The target is a CUB domain-containing protein from Onchocercidae.

Target sequence: MNISGTPKCGGELWANKDYQTIESNDLNGNIHCVWRIRSEARVLIYVDELQLPCKETCTSYLELKFKEDMIPTGSRHCCGPPNVWIASEKDTIIIIYSTNTLIDGSGIWRFKLRYVLCKF

Starting nanobody, numbered sequentially rather than by an antibody scheme: QVQLVESGGGLVQAGGSLRLSCAASGRITKDFAMGWFRQAPGKERESVAAIILNGPATHYADSVKGRFTISRDNSKNTVYLQMNSLKPEDTAVYYCAAGDLPNGYEPEDFQYWGQGTQVTVSS

Here is the predicted structure of the unmutated complex.
């Protein structure tokens, strides 16, 4: 139970009226982390920082799944943050942070985002 | 630090239309939401519509859905309320409000308020 009670790499999160943050902080190397953010209504997120190898097809990425149907691949970002607030269609957003040093080499890779309940 | 000025209120017959405008000045950020509220005599101020300035989310009160449309022009820092198919029960003072991206659409969720503009719908 390496991540019990300390979701530095993935886990279940609850959005409320106060801003909360997910950061890559101490995550290095080959990373695959999944966060599920839920709320009583909709979830809003804003990606404050995103630094990954920028390629036409992202090999390391921050994936944002905010549509009602979670089965298709969400939007993947590697060339900087999307620069808009993103709202879930329902009560859930899934965040996937995936890095691959075998393909992309070593570097300072990071992200930071904040999330909050949206009653709109 | 943010000032809001409403315009476009007036007297209109039932079934008519009005368009309210709210010009915002001061420190407007991408983290702002703006909205319209109304207060009829003897009643509490209620939410009408709200919009996030940098994102897709809007909210409408059930009583105005399908009749009112909120929109924005970020180049002018202005928010509009298009009111169609007006009814006598829409008569109220309409207030523009703004604040940091609120997690709700109640009056207490907004920090800045305009002076209000009267809308009167005659039968």
């Amino acid at each position: 139970m390496n991540i019990s009670g300390t979701p530095k790499c993935g886990g279940e999160l609850w959005a409320n009226k106060d801003y909360q943050t997910i950061e890559s902080n101490d995550l290095n190397g080959n990373i695959h982390c999944v966060w599920r953010i839920r709320s009583e209504a909709r979830v809003l997120i804003y990606v404050d920082e995103l630094q990954l190898p920028c390629k036409e097809t992202c090999t390391s990425y921050l994936e944002l799944k905010f549509k009602e149907d979670m089965i298709p691949t969400g939007s993947r970002h590697c060339c900087g943050p999307p620069n808009v607030w993103i709202a879930s269609e329902k009560d859930t957003i899934i965040i996937i942070y995936s890095t691959n040093t075998l393909i992309d080499g070593s570097g300072i890779w990071r992200f930071k985002l904040r999330y909050v309940l949206c009653k709109f | 630090q943010v000032q809001l000025v409403e315009s476009g209120g007036g007297l209109v017959q039932a079934g008519g239309s009005l368009r309210l405008s709210c010009a915002a000045s001061g420190r407007i950020t991408k983290d702002f939401a703006m909205g319209w509220f109304r207060q009829a005599p003897g009643k509490e101020r209620e939410s009408v519509a709200a919009i996030i300035l940098n994102g897709p989310a809007t909210h409408y009160a059930d009583s105005v859905k399908g009749r009112f449309t909120i929109s924005r022009d970020n180049s002018k820092n202005t928010v509009y309320l298009q009111m169609n198919s007006l009814k006598p029960e829409d008569t109220a003072v309409y207030y523009c409000a703004a604040g940091d991206l609120p997690n709700g659409y109640e009056p207490e969720d907004f920090q800045y308020w305009g002076q209000g503009t009267q809308v009167t719908v005659s039968s």

All structures and outcomes here are computed predictions of interface quality, untested by experiment.

## Variant 1: Aromatics in CDR3

How does the starting binder respond to L101->W and Y105->F?

It ranks worse and is set aside, leaving the original sequence as the working design. Binder L101 originally rests against the target's hydrophobic L44 and W85, and binder Y105 against target K119 and F120. The variant cannot be placed reliably, so the effects of added bulk and a lost hydroxyl are unknown.

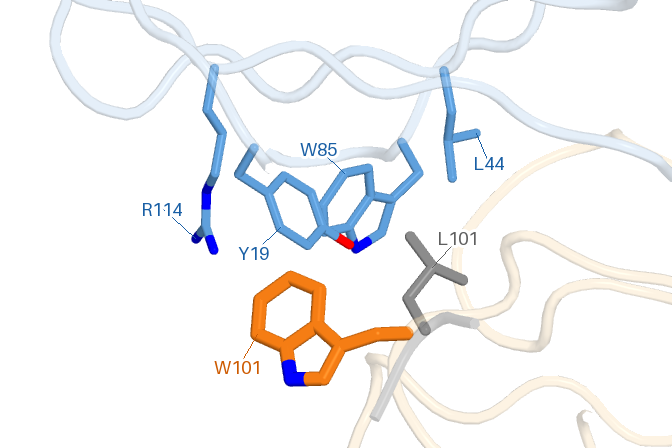
L101->W with target Y19, L44, W85 and R114, showing the old side chain in gray, the new in orange and target residues in blue. These views use one predicted model apiece and draw its polar contacts as dashes; only those that persist from model to model count as bonds in the text.

## Variant 2: Proline and glycine

What follows from P56->I in CDR2 and G104->K in CDR3?

The pair ranks worse. Binder P56 only grazes target W85, as binder G104 does target K119 and F120, yet the variant has no dependable pose. Proline restricts a backbone and glycine frees it, so altered loop shapes are a possible cause.

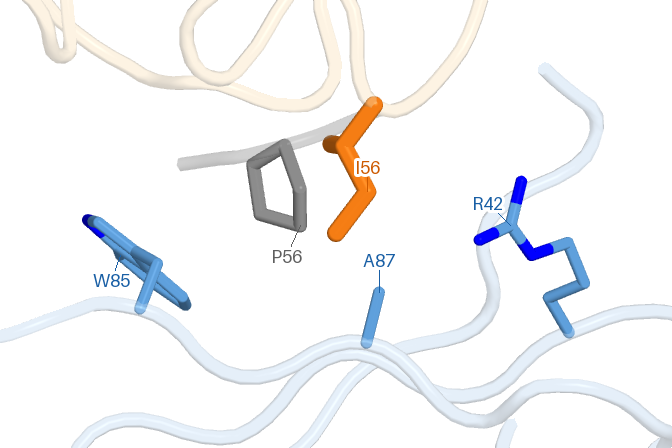
P56->I with target R42, W85 and A87.

## Variant 3: Hydrophobic groups in CDR2

Where do I52->Y, N54->I and T58->L leave the binder?

It ranks worse, with its placement uncertain. In the working design, binder I52 meets target L44 and F120, while binder T58 brushes that phenylalanine. Binder N54 lies against target V84 and hydrogen-bonds to the backbone of target N83 and W85. Isoleucine cannot make side-chain hydrogen bonds and tyrosine may crowd its neighbours, but neither effect is isolated.

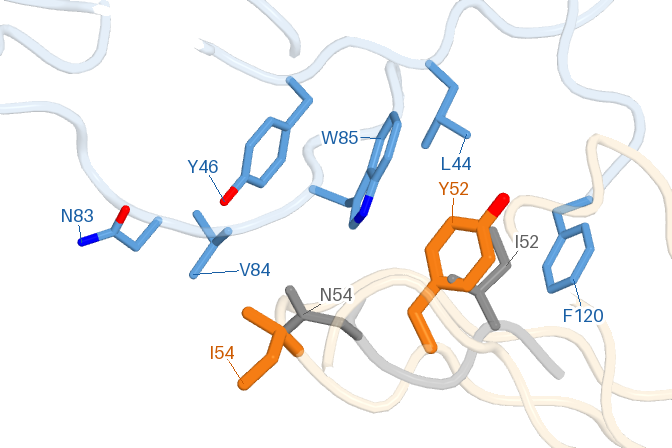
I52->Y and N54->I with target L44, N83, V84, W85 and F120.

## Variant 4: Larger side chains

What happens with A50->I, I51->Y and N103->Y?

The result ranks worse. Binder A50 and, more loosely, I51 sit by target F120. Binder N103 touches target L117 and hydrogen-bonds to the backbone of target K17 and K119. The extra bulk may not fit, though there is no trustworthy structure to confirm it.

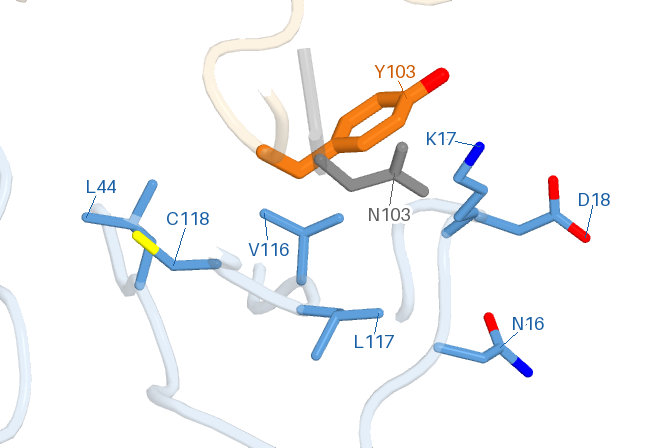
N103->Y with target K17, D18, V116 and L117.

## Variant 5: Arginine and serine

Do L101->R and N103->S alter the ranking?

It stays about the same, and neither is kept. Binder R101 trades leucine's contacts with target L44 and W85 for a salt bridge to target D18, a hydrogen bond to K17 and contact with Y19. Binder S103 retains only the backbone bond to target K119, and binder D31 loses its bond to target W85. Binder P102 takes over the vacated hydrophobic patch, which may offset the losses.

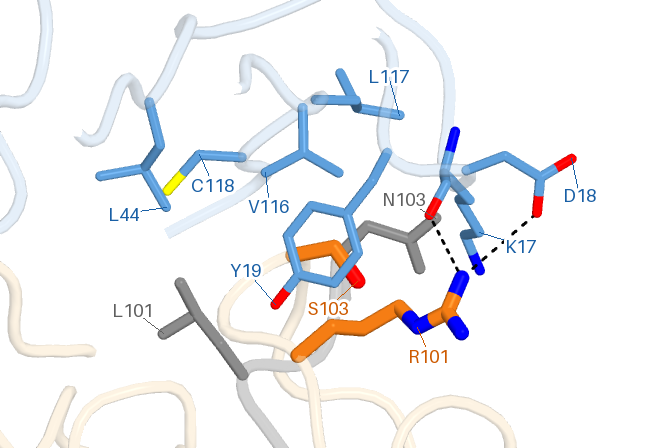
L101->R and N103->S with target K17, D18, Y19 and L44.

## Variant 6: Serine and phenylalanine

How does A33->S fare alongside L101->F?

This variant ranks roughly level with the working design, which remains in place. Binder position 33 loses its faint touch on target F120, and binder F101 makes no lasting contact. Again binder P102 covers target L44 and W85, suggesting that this patch need not be served by position 101.

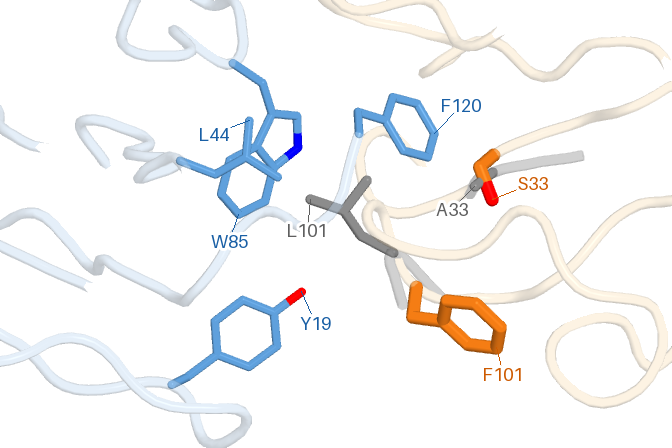
A33->S and L101->F with target Y19, L44, W85 and F120.

## Variant 7: Polarity in CDR2

What comes of A50->D, N54->L and G55->Q?

They rank worse, and no clear pose emerges. Aspartate puts a charge where binder A50 meets the ring of target F120. Leucine removes the amide of binder N54 beside target N83, and glutamine adds bulk where binder G55 skims target W85. Any of these could contribute.

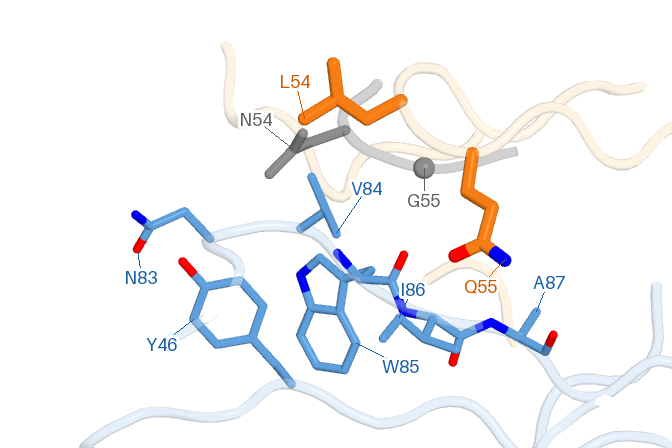
N54->L and G55->Q with target N83, V84 and W85.

## Variant 8: A less polar CDR3

What is the effect of N103->L with Y105->F?

The pair ranks better and enters the working design. Binder L103 gives up hydrogen bonds to target K17 and K119 to lean against target F120, a suitable partner for leucine. Binder F105 touches target K119 and F120 more lightly than tyrosine does. Elsewhere, binder T58 and H59 gain hydrogen bonds to target R42 and F120, respectively, so the benefit may come from a broader adjustment.

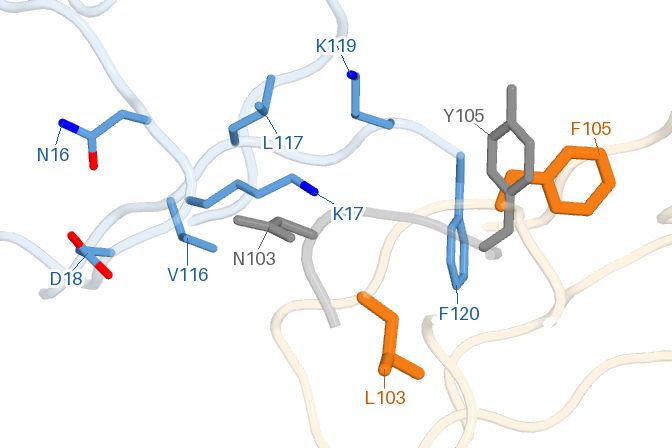
N103->L and Y105->F with target K17, L117, K119 and F120.

## Variant 9: Modest changes in size

Do T29->S, D100->E and G104->S make a difference?

Together they rank better, and all are carried forward. Binder positions 29 and 100 have no persistent target contact before or after, and position 104 still only grazes target K119 and F120. Binder K30 leaves the like-charged target R114, possibly easing repulsion, but also loses target Y46, while binder I52 loses target L44. The contacts do not clearly explain the gain.

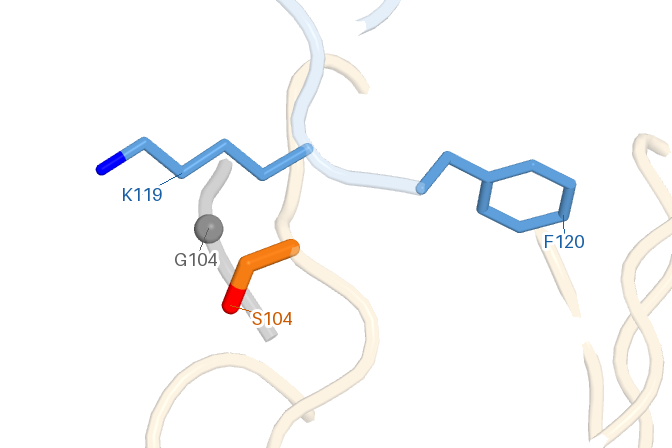
G104->S with target K119 and F120.

## Variant 10: Along CDR3

How do L101->W, L103->G and P107->E compare with the working design?

They rank far worse, leaving the binder without a reliable placement. The replaced leucines supply hydrophobic contact, L101 to target L44 and W85, and L103 to target F120. Binder P107 has no stable contact but may help shape the loop.

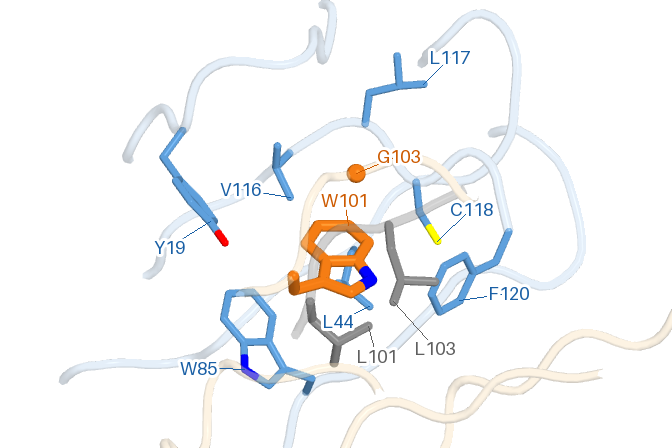
L101->W and L103->G with target L44, W85 and F120.

## Variant 11: Isoleucine and tryptophan

What if L101->W is paired with M34->I?

This too ranks far worse, and its pose is unresolved. Binder M34 does not engage the target, whereas binder L101 covers target L44 and W85. Tryptophan may fit poorly in this version of the loop, though an indirect effect of M34->I is also possible.

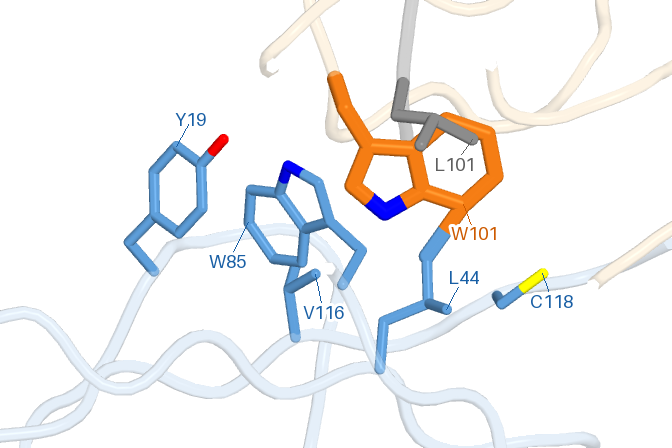
L101->W with target Y19, L44 and W85.

## Variant 12: CDR1 and CDR3 together

What happens when F32->M accompanies L101->W and L103->G?

The combination ranks better and becomes the working design. Binder W101 leaves leucine's site to lie against target K17, V116, L117 and K119, hydrogen-bonding to the L117 backbone. Binder G103 exchanges contact with target F120 for a backbone bond to K119, and binder D31 gains a salt bridge to target R114.

Binder position 32 has no steady contact either way. Variant 10 shares the other two replacements, so the difference lies in adding F32->M, keeping P107, or both.

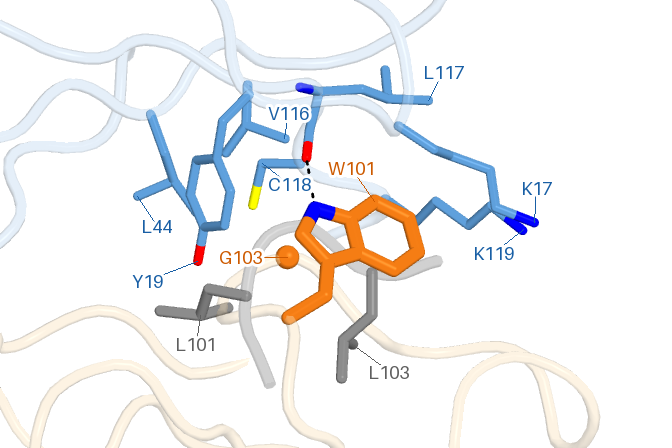
L101->W and L103->G, with the old binder overlaid on the new pose, beside target K17, V116, L117 and K119.

## Variant 13: Proline and isoleucine

Where does a variant with I52->P and D109->I rank?

It ranks far worse and cannot be positioned with confidence. In the working design, binder I52 nestles among target L44, W85 and F120, and binder D109 forms salt bridges with target K17 and K119. Proline may distort CDR2, and isoleucine cannot pair with those charges.

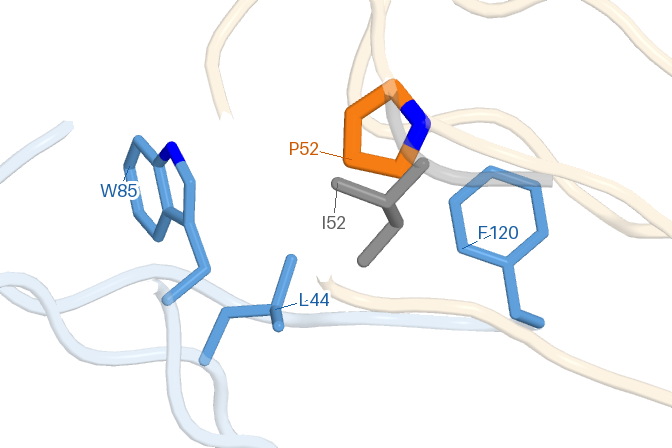
I52->P with target L44, W85 and F120.

## Variant 14: Positions 34 and 99

What do M34->I and G99->Q do together?

They rank better, and both are kept. Neither position holds a target contact before or after, but the pose shifts. Binder K30 and H59 gain hydrogen bonds to target Y46 and R42, respectively, and framework S47 replaces binder A50 against target F120. Binder D31 loses its salt bridge to target R114. An indirect effect on loop shape seems plausible.

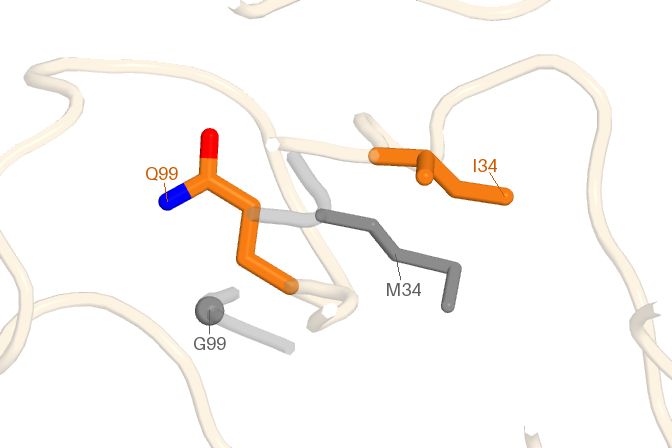
M34->I and G99->Q, with no target residue near enough to draw.

## Variant 15: Charges in CDR3

How does the binder take I52->L, W101->E and G103->R?

It ranks worse. Binder W101 and G103 touch the target only lightly in the shifted pose. Their replacements both reach target Y19, with binder E101 forming a salt bridge to target R114 and binder R103 a hydrogen bond to target K17. Binder L52, however, keeps target W85 and loses L44. That loss, or the cost of partly burying charges, may outweigh the additions.

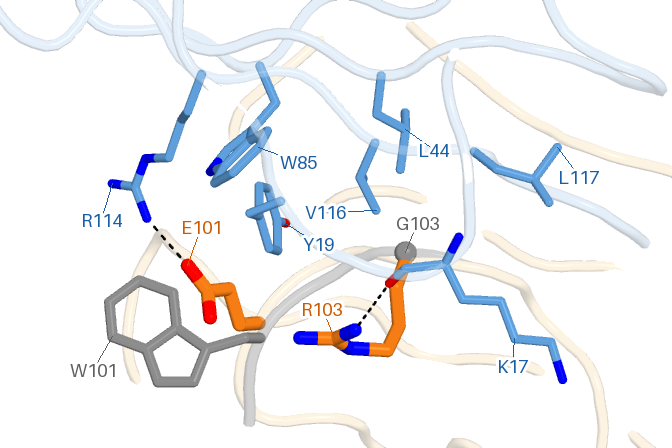
W101->E and G103->R with target K17, Y19 and R114.

## Variant 16: Close chemical relatives

What results from D31->N and I52->L?

The variant ranks far worse, with no dependable structure. Binder D31 lies against target W85 and hydrogen-bonds to it, while binder I52 meets target L44 and W85. The replacements preserve size, suggesting that charge at 31, branching at 52, or both matter.

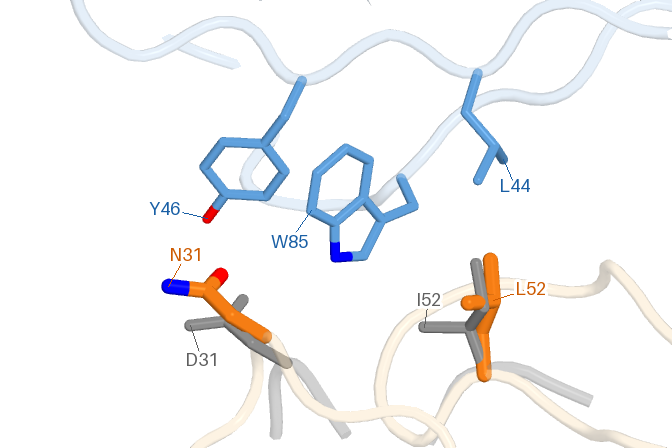
D31->N and I52->L with target L44, Y46 and W85.

## Variant 17: Loop backbones

How do G55->Q and P102->L affect the design?

It ranks far worse, and its placement becomes uncertain. Binder P102 covers target L44 and W85 while its backbone hydrogen-bonds to target Y19. Leucine may loosen that arrangement, and glutamine may be crowded where binder G55 skims target V84 and W85.

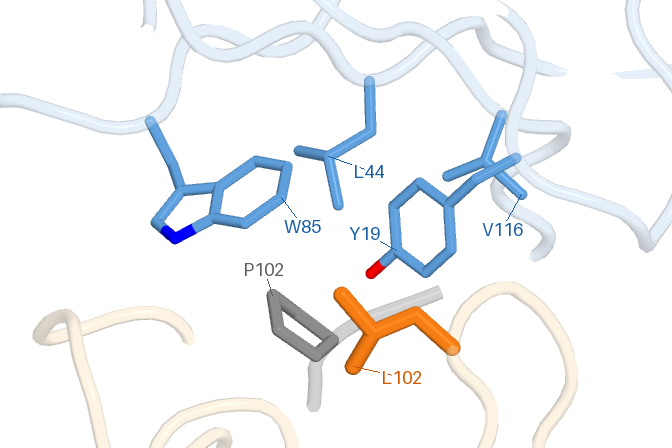
P102->L with target Y19, L44, W85 and V116.

## Variant 18: Tyrosines and methionine

What is the outcome of D31->Y, G55->M and W101->Y?

The set ranks far worse and yields no reliable pose. All three binder positions border target W85, with D31 hydrogen-bonded to it and the others touching lightly. Larger side chains at 31 and 55 may crowd that ring, although no replacement is tested alone.

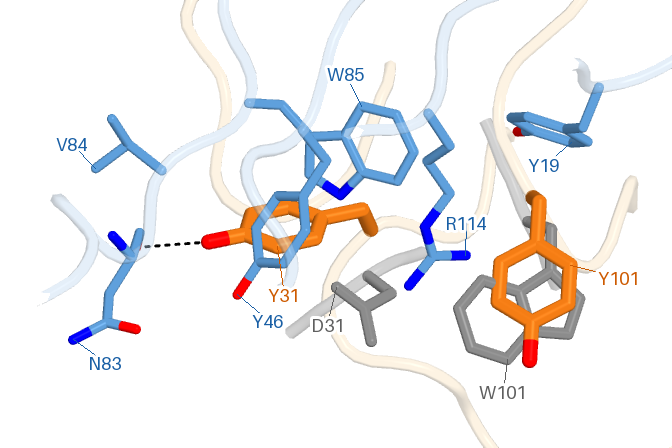
D31->Y and W101->Y with target Y19, Y46, W85 and R114.

## The resulting design

Variant 14 is the best overall and ranks far better than the start, with a confidently predicted interface. It carries T29->S, F32->M, M34->I, G99->Q, D100->E, L101->W, N103->G, G104->S and Y105->F.

Final sequence: QVQLVESGGGLVQAGGSLRLSCAASGRISKDMAIGWFRQAPGKERESVAAIILNGPATHYADSVKGRFTISRDNSKNTVYLQMNSLKPEDTAVYYCAAQEWPGSFEPEDFQYWGQGTQVTVSS

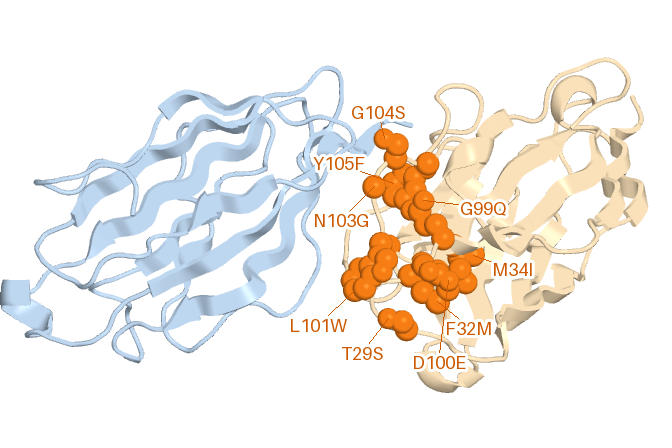
The whole final complex, with the target pale blue, the binder pale orange and side chains that differ from the start as orange spheres.

The predictions favor compact hydrophobic side chains against target L44 and W85, supplied by binder I52 and P102. Around these they favor polar partners: binder K30 for target Y46, D31 for target W85, N54 for the backbone of target N83 and W85, and H59 for target R42. At the target's C-terminal end, the binder's small, polar S104 and aromatic F105 hydrogen-bond to the backbone, while binder F105, H59 and S47 surround target F120.

Binder positions 101 and 103 depend on their surroundings, and extra salt bridges do not guarantee a better rank. Because replacements always come in groups, individual blame is uncertain. Still, the predictions favor keeping binder D31, I52, N54 and P102, and avoiding added bulk at G55.